# Side-chain requirements of a minibinder against a Vibrio LprI-like protein

An isoleucine stands out at one end of the binding site on the target, a lysozyme inhibitor LprI-like N-terminal domain-containing protein from Vibrio. From this hydrophobic point, the site runs along a helix bearing a serine and several aspartates, and across to a neighbouring helix that presents arginines and a phenylalanine. All structures and binding outcomes described here are computational predictions, and none comes from an assay.

Target sequence: MVGKKFMAYTMTYCFVFFSSSSFAIDNPDAVDYTQRYLEVVSQYESQLNAIDSTGIDVLAKYSNYMDFLDSELNNAYGLAREKIPSKEFDNLKQSQRQWIKYRDAEFEFIDVNWVQENFGTSSRLSRFHYKASVIKSRTTQLYDYVKNY

Starting sequence of the 66-residue minibinder: MSKEEKEKLIEKARIEFIKILKELREKGLSGMSKKAILRLLSEANLELDPKTIEEVYEEVMKILKQ

Co-folded model of the target and the binder:
Amino acid sequence: MVGKKFMAYTMTYCFVFFSSSSFAIDNPDAVDYTQRYLEVVSQYESQLNAIDSTGIDVLAKYSNYMDFLDSELNNAYGLAREKIPSKEFDNLKQSQRQWIKYRDAEFEFIDVNWVQENFGTSSRLSRFHYKASVIKSRTTQLYDYVKNY
Amino acid sequence: MSKEEKEKLIEKARIEFIKILKELREKGLSGMSKKAILRLLSEANLELDPKTIEEVYEEVMKILKQ
């Protein structure tokens, strides 16, 4: 067990998952990607929930969180390309292209709907929240796929 | 959008970006990645395209370096 809190969270999730009675089935490589991702997601969301302001500090944290989510989306897709057989990956590639179109349309709706005129001074924070949810959902899904390979 | 209209939006963005970037520095947040800073600025200004937002950012960073 490493002494870092981030690694401790990762080991806690792995430990709880590994508390099943199956000793020979543990695959730390399959768990590492998703557990590391989920641990950092949890840290960002906990920190965002703890910020008691709507000023630049919460917006900066959200922007860092979005940067992390975009980076993890690319990493999960790259792992999928590496680990999923190429014929099956061609189908995921097409799925990802459609998801990008969906993401862009959803972000456009978020941009036009959550403006100060419609929802007041927290609109910028709301846009970050909803956009982060879109990317988080897909990234989690991609990591779940990769765990099988 | 007309050339004059875009110039007005750029001047508005310049003023706003100066305020934002100074506040980030004051709060010890200027260590954010350029990508994260540009995302923050894009959410502060929905009217300008991403390339123009980056150009204004670079201009303002040059100003604040002095």

In the starting design, E23, L24 and K27 of the binder's first helix gather around that isoleucine, target I56. The second helix lays A36, R39 and L40 near target S63 and directs E43 toward target R124, R127 and F128. Each mutant is compared with the baseline, the best design up to that point. Residues belong to the binder unless marked as the target's.

## 1. L40E/L46M

In the L40E/L46M mutant, the predicted interaction with the target is greatly weakened. L40 in helix 2 normally rests against target I56 and L59, and the loop residue L46 against target R127, but the mutant cannot be placed reliably. A carboxylate among hydrophobic side chains is a plausible cause, although neither change is tested alone.

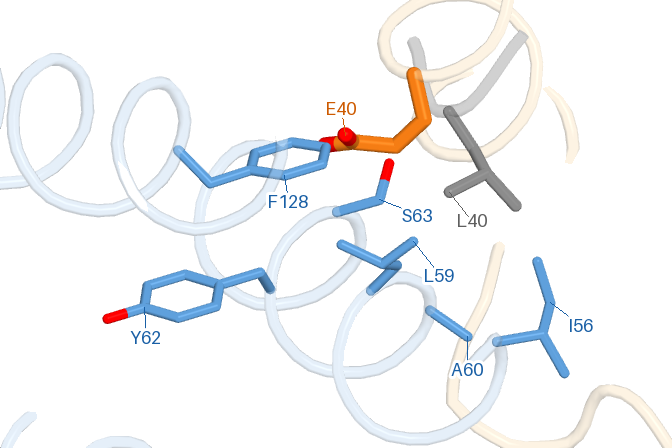
L40E laid onto the baseline pose near target I56, L59 and S63, with the old side chain gray, the new one orange and target residues blue. Dashes in these pictures mark polar contacts in a single prediction; the text follows the consensus of the predictions, so the two can differ.

## 2. E23I/E43L

I would call E23I/E43L a heavy loss for predicted binding. E23 lies against target I56, while E43 forms salt bridges with target R127 and K131 that leucine cannot make. No dependable complex emerges, and either change could be responsible.

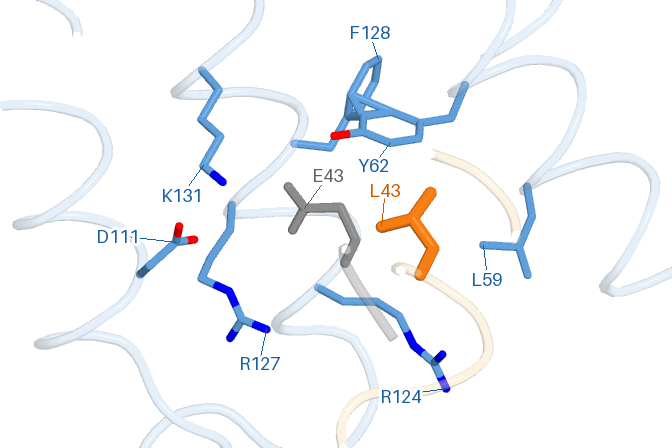
E43L among target D111, R124, R127, F128 and K131.

## 3. A44D/L46E

Consider A44D/L46E, which is predicted to hurt binding severely. A44, at the end of helix 2, only grazes target R124, and L46 leans on target R127. Acids might seem natural partners for these arginines, yet the mutant finds no convincing pose. Repulsion from nearby target D111 may contribute.

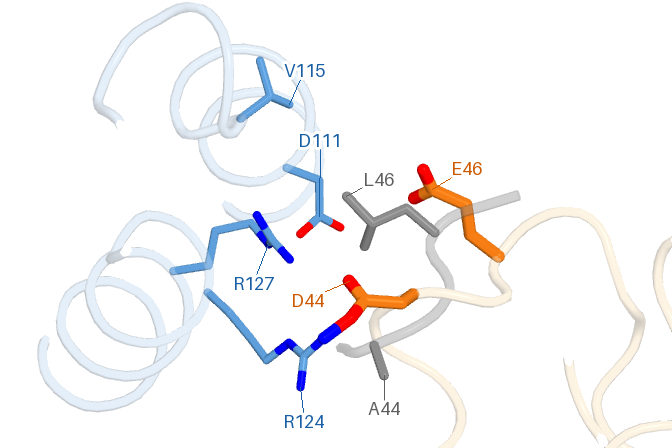
A44D and L46E beside target D111, V115, R124 and R127.

## 4. E43D

In the E43D mutant, the modelled interaction is strengthened. The shorter acid keeps the salt bridge to target R127 and the packing against target R124 and F128, and it exchanges the bridge to target K131 for one to target R124. It remains close to the like charge of target D111.

Elsewhere, R39 gains a hydrogen bond to target S63, while L40 and L46 lose their packing with target I56 and R127, respectively. A shorter side chain appears to fit better between the arginines. E43D is carried forward in the baseline.

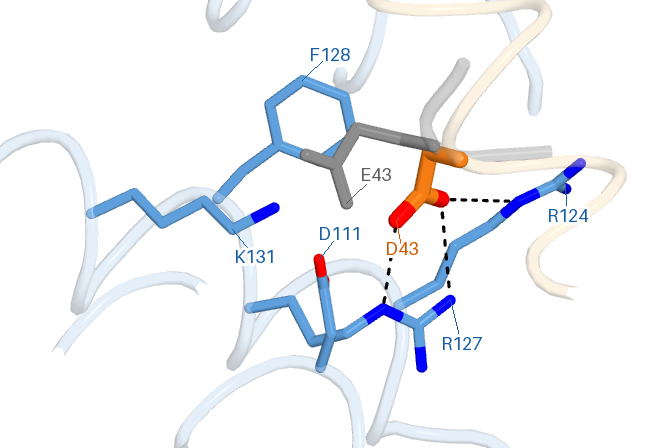
E43D with target D111, R124, R127, F128 and K131.

## 5. A36T/L40I

I would count A36T/L40I a major setback for computed binding. A36 sits against target S63 and shares a backbone hydrogen bond with it, while L40 contacts target L59, A60 and S63. The mutant has no well-defined placement. Both new side chains branch at the β-carbon, which may crowd this closely apposed face of helix 2.

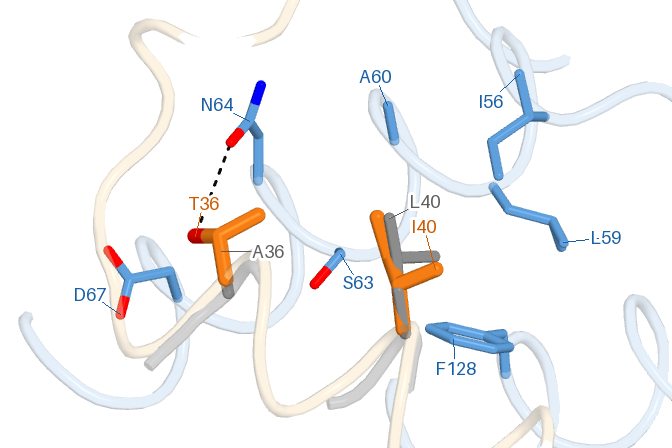
A36T and L40I facing target L59, A60, S63 and N64.

## 6. L46P

Turning to L46P, the change is predicted to hurt binding. In this baseline the leucine only brushes target D111 and R127, and proline makes no lasting contact. L40 picks up target F128, but E23 loses target I56. Proline restricts the backbone, so it may reshape the loop and shift the binder.

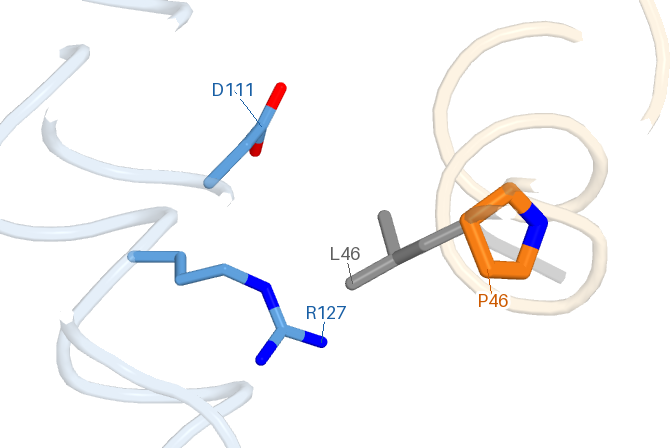
L46P near target D111 and R127.

## 7. I20L/L46V

In the I20L/L46V mutant, the predicted interaction is much weaker. Leucine at position 20 of helix 1 turns a glancing contact with target I56 into packing, and L40 gains target F128. Valine at position 46 gives up the faint contact with target D111 and R127. These modest differences do not explain so large a loss.

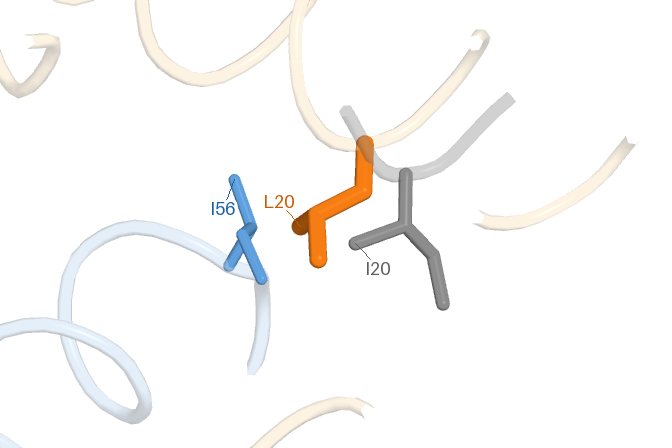
I20L beside target I56.

## 8. F17M/R39H

I would call F17M/R39H a gain for predicted binding. R39 forms salt bridges with target D67 and D70, hydrogen-bonds to target S63 and reaches target F128. The more compact histidine nestles against target S63, M66 and D67 and hydrogen-bonds to target D70. Position 17 in helix 1 makes no persistent target contact in either form.

Neighbouring contacts also adjust. A36 gains target N64, L46 settles on target D111, and the backbone hydrogen bond with target S63 passes from A36 to L40. K35 loses a salt bridge to target D70, and L40 leaves target A60. Close fit may matter more here than charge pairing, although M17 could also contribute. Both changes enter the baseline.

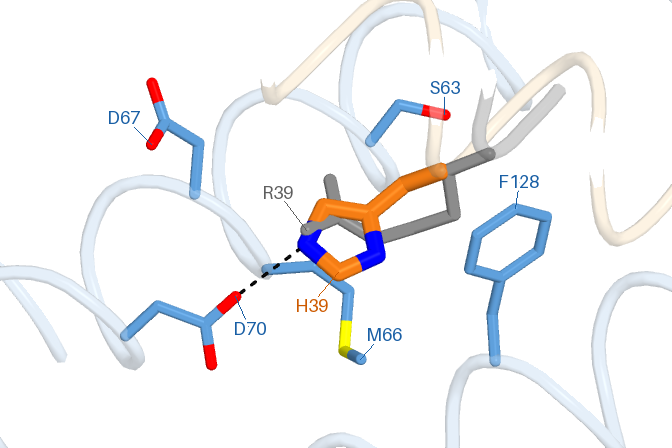
R39H with target S63, M66, D67, D70 and F128.

## 9. K27R/A36L

Consider K27R/A36L, which sharply reduces predicted binding. K27 lies along target I56 and A36 against target N64 and D67, whereas the mutant yields no trustworthy complex. Leucine probably needs more room than the alanine site offers, though an effect of K27R cannot be excluded.

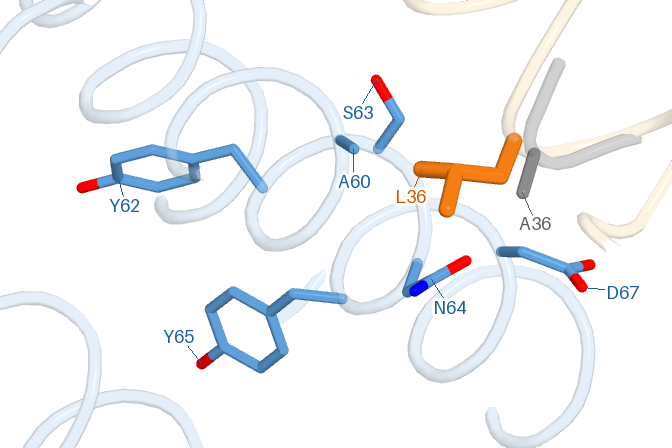
A36L laid onto the baseline pose near target A60, S63, N64 and D67.

## 10. E23G

In the E23G mutant, the computed interaction is greatly weakened. Glycine removes the side chain that lies against target I56, and the binding mode becomes uncertain. The methylene groups of glutamate may supply useful packing, and glycine may also destabilize helix 1.

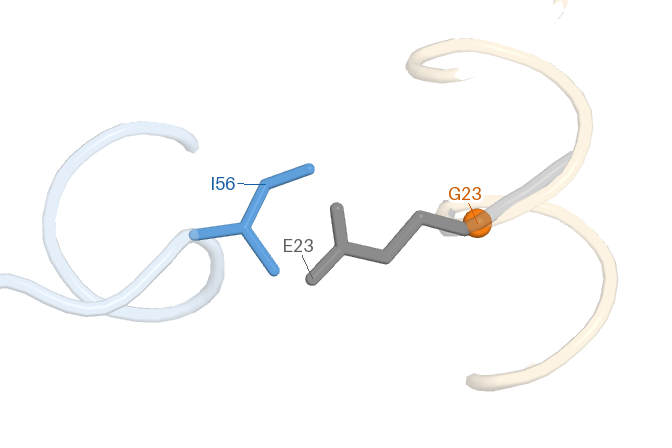
E23G laid onto the baseline pose beside target I56.

## 11. D43N/P50S

I would judge D43N/P50S an improvement in predicted binding. Asparagine replaces the salt bridges of D43 with hydrogen bonds to target R127 and the backbone of target R124, and it packs against target R124 and F128. The amide is about the size of aspartate but uncharged, which plausibly relieves repulsion from target D111.

Position 50 in helix 3 has no stable target contact before or after, but its contribution is not tested separately. Both changes join the baseline.

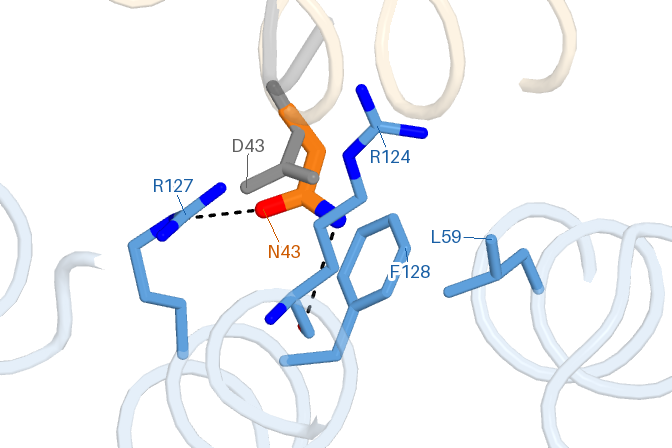
D43N with target L59, R124, R127 and F128.

## 12. L46P

Returning to L46P on the updated baseline, the change is predicted to hurt binding badly. Leucine now packs against target D111 and R127, and proline retains only the former. The penalty may exceed that in mutant 6 because the leucine has more contact to lose.

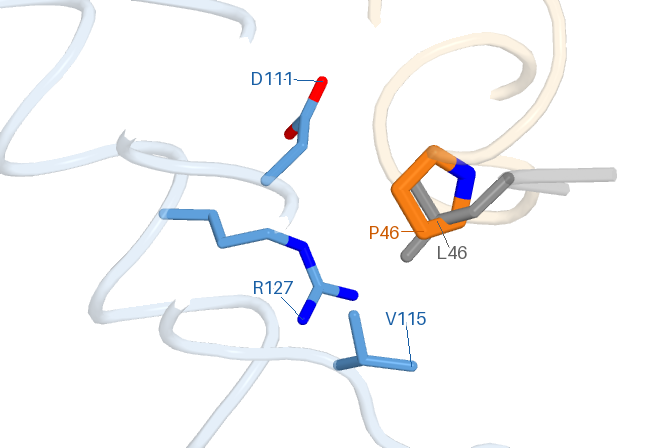
L46P beside target D111, V115 and R127.

## 13. K62E

In the K62E mutant, the predicted interaction is essentially preserved. Neither lysine nor glutamate engages the target from this helix 3 position, which is consistent with tolerance of the charge reversal. The baseline keeps K62.

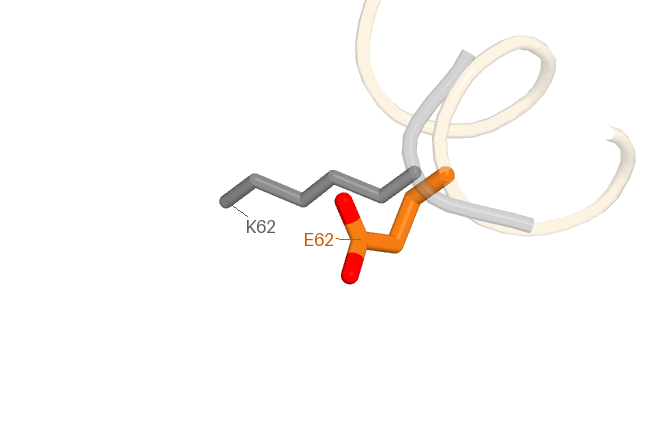
K62E, with no target residue near enough to be drawn.

## 14. I18K

I would call I18K a loss for modelled binding. Neither side chain at this helix 1 position holds a contact with the target, so the interface does not explain the result. Isoleucine may help to stabilize the binder's own fold.

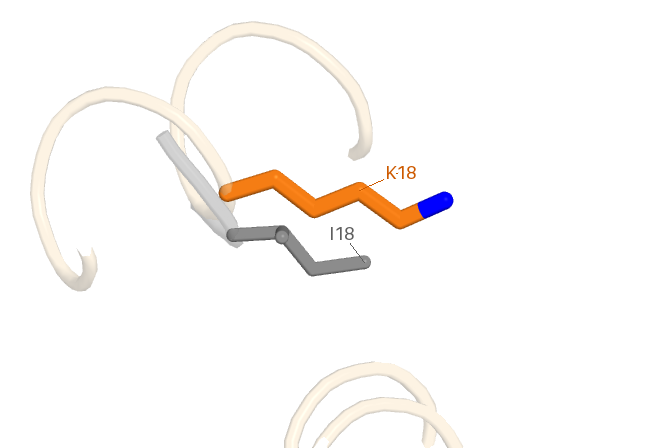
I18K, with no target residue within drawing range.

## 15. G31N/N45V

Consider G31N/N45V, which is expected to impair binding severely. Neither original loop residue has a sustained target contact, yet the mutant cannot be positioned with confidence. Glycine and asparagine can adopt turn conformations that most residues disfavor, so altered loop geometry is one possible cause.

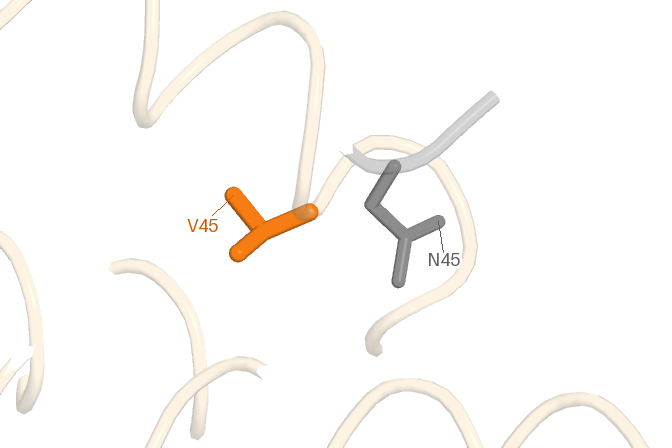
N45V laid onto the baseline pose, with no target residue close enough to show.

## 16. L24D

In the L24D mutant, the modelled interaction is drastically weakened. L24 provides hydrophobic contact with target I56, and with aspartate no reliable pose is found. A short, charged side chain is probably a poor partner for isoleucine and costly to remove from water.

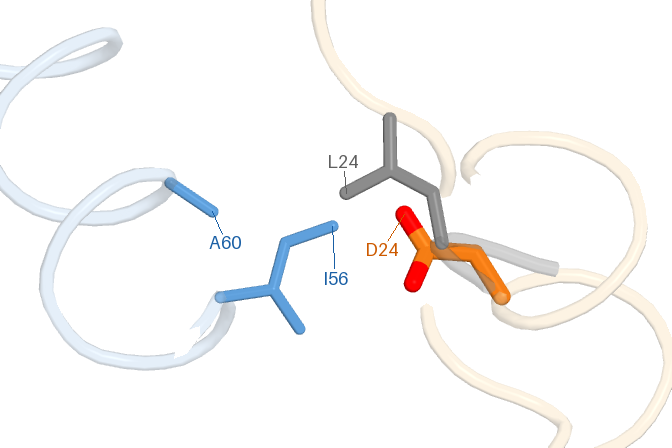
L24D laid onto the baseline pose near target I56 and A60.

## 17. E11K/L46P

I would count E11K/L46P a large loss for predicted binding. Position 11 in helix 1 stays off the interface, and proline here retains the leucine's contacts with target D111 and R127. M32 gains target N64 and L40 gains target I56, but N43 loses a hydrogen bond to target R127. Since L46P alone is very unfavorable on this baseline, proline is the likelier cause, perhaps through its effect on the backbone.

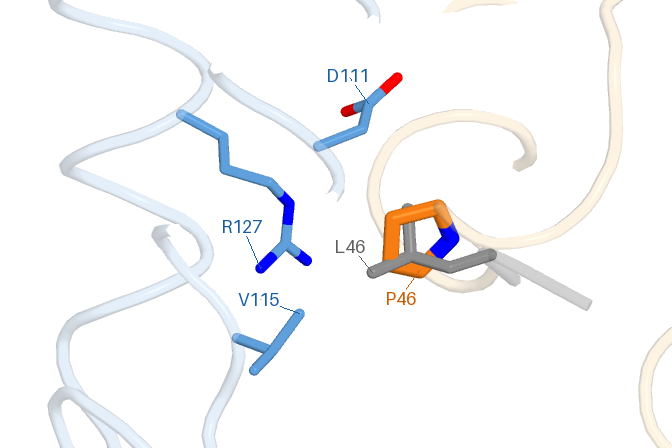
L46P with target D111, V115 and R127.

## 18. E23R

Turning to E23R, the change is predicted to damage binding greatly. Glutamate rests on target I56, whereas the arginine mutant has no credible placement, despite the acidic target D57 nearby. A long side chain alone seems insufficient, and the contacts do not reveal why glutamate is preferred.

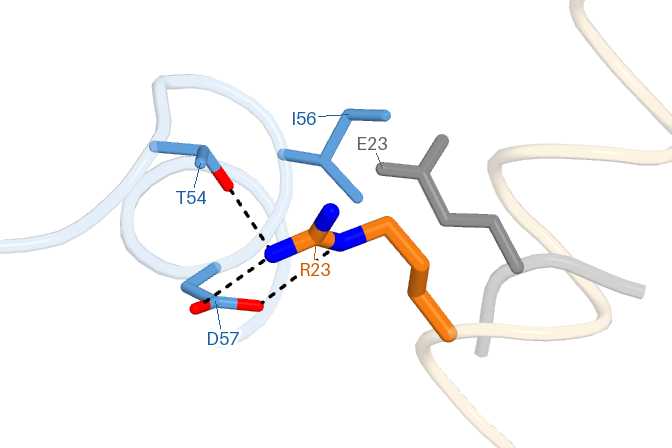
E23R near target T54, I56 and D57.

## 19. A36F

In the A36F mutant, the computed interaction is far weaker. The alanine methyl group fits against target S63 and N64, and with phenylalanine the complex is no longer well defined. This isolated change suggests a lack of space, in agreement with the double mutants carrying threonine or leucine here.

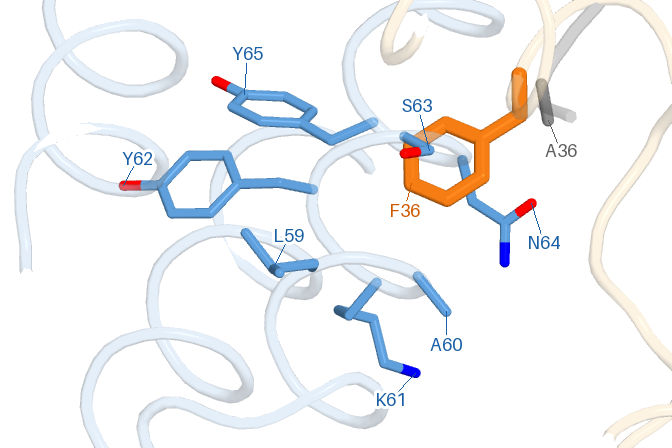
A36F laid onto the baseline pose near target A60, S63 and N64.

## The resulting design and the preferences of the target

The best design is mutant 11, which differs from the start by F17M/R39H/E43N/P50S. It is predicted to bind far better than the starting design, and its interface is modelled with confidence.

Final sequence: MSKEEKEKLIEKARIEMIKILKELREKGLSGMSKKAILHLLSNANLELDSKTIEEVYEEVMKILKQ

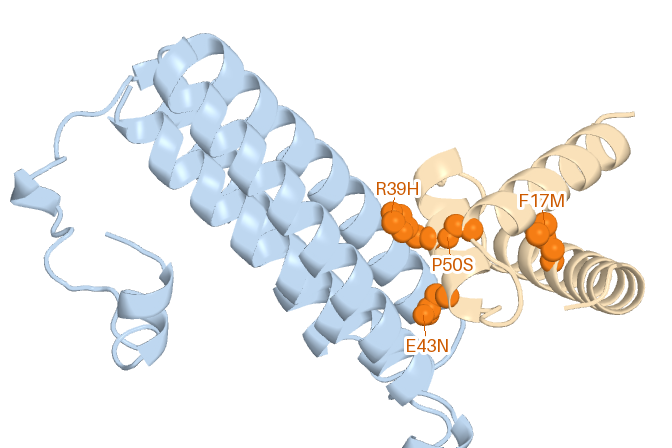
The final complex, with the target pale blue, the binder pale orange and the side chains that differ from the start as orange spheres.

Around target I56, the predictions favor retaining E23, L24 and K27. Glycine or arginine at position 23 and aspartate at position 24 are each strongly disfavored. The following loop extends the interface, with L29 on target D57, M32 on target A60 and S33 hydrogen-bonded to target D67, although these positions are untested.

Along helix 2, the predictions favor a small alanine at position 36 and a hydrophobic leucine at position 40, against target L59. They also favor a compact hydrogen-bonding histidine at position 39, facing target D70, and a short polar residue at position 43, best of all asparagine, among target R124, R127 and F128. The benefit of shortening position 43 is shown in isolation, whereas the evidence for H39, L40 and the neutral N43 comes from paired changes.

Beyond that helix, the predictions favor leucine at position 46, against target D111 and R127, and consistently disfavor proline. They also counsel against adding acids at positions 44 and 46 together, and against assuming that residues off the interface, such as I18, are free to change.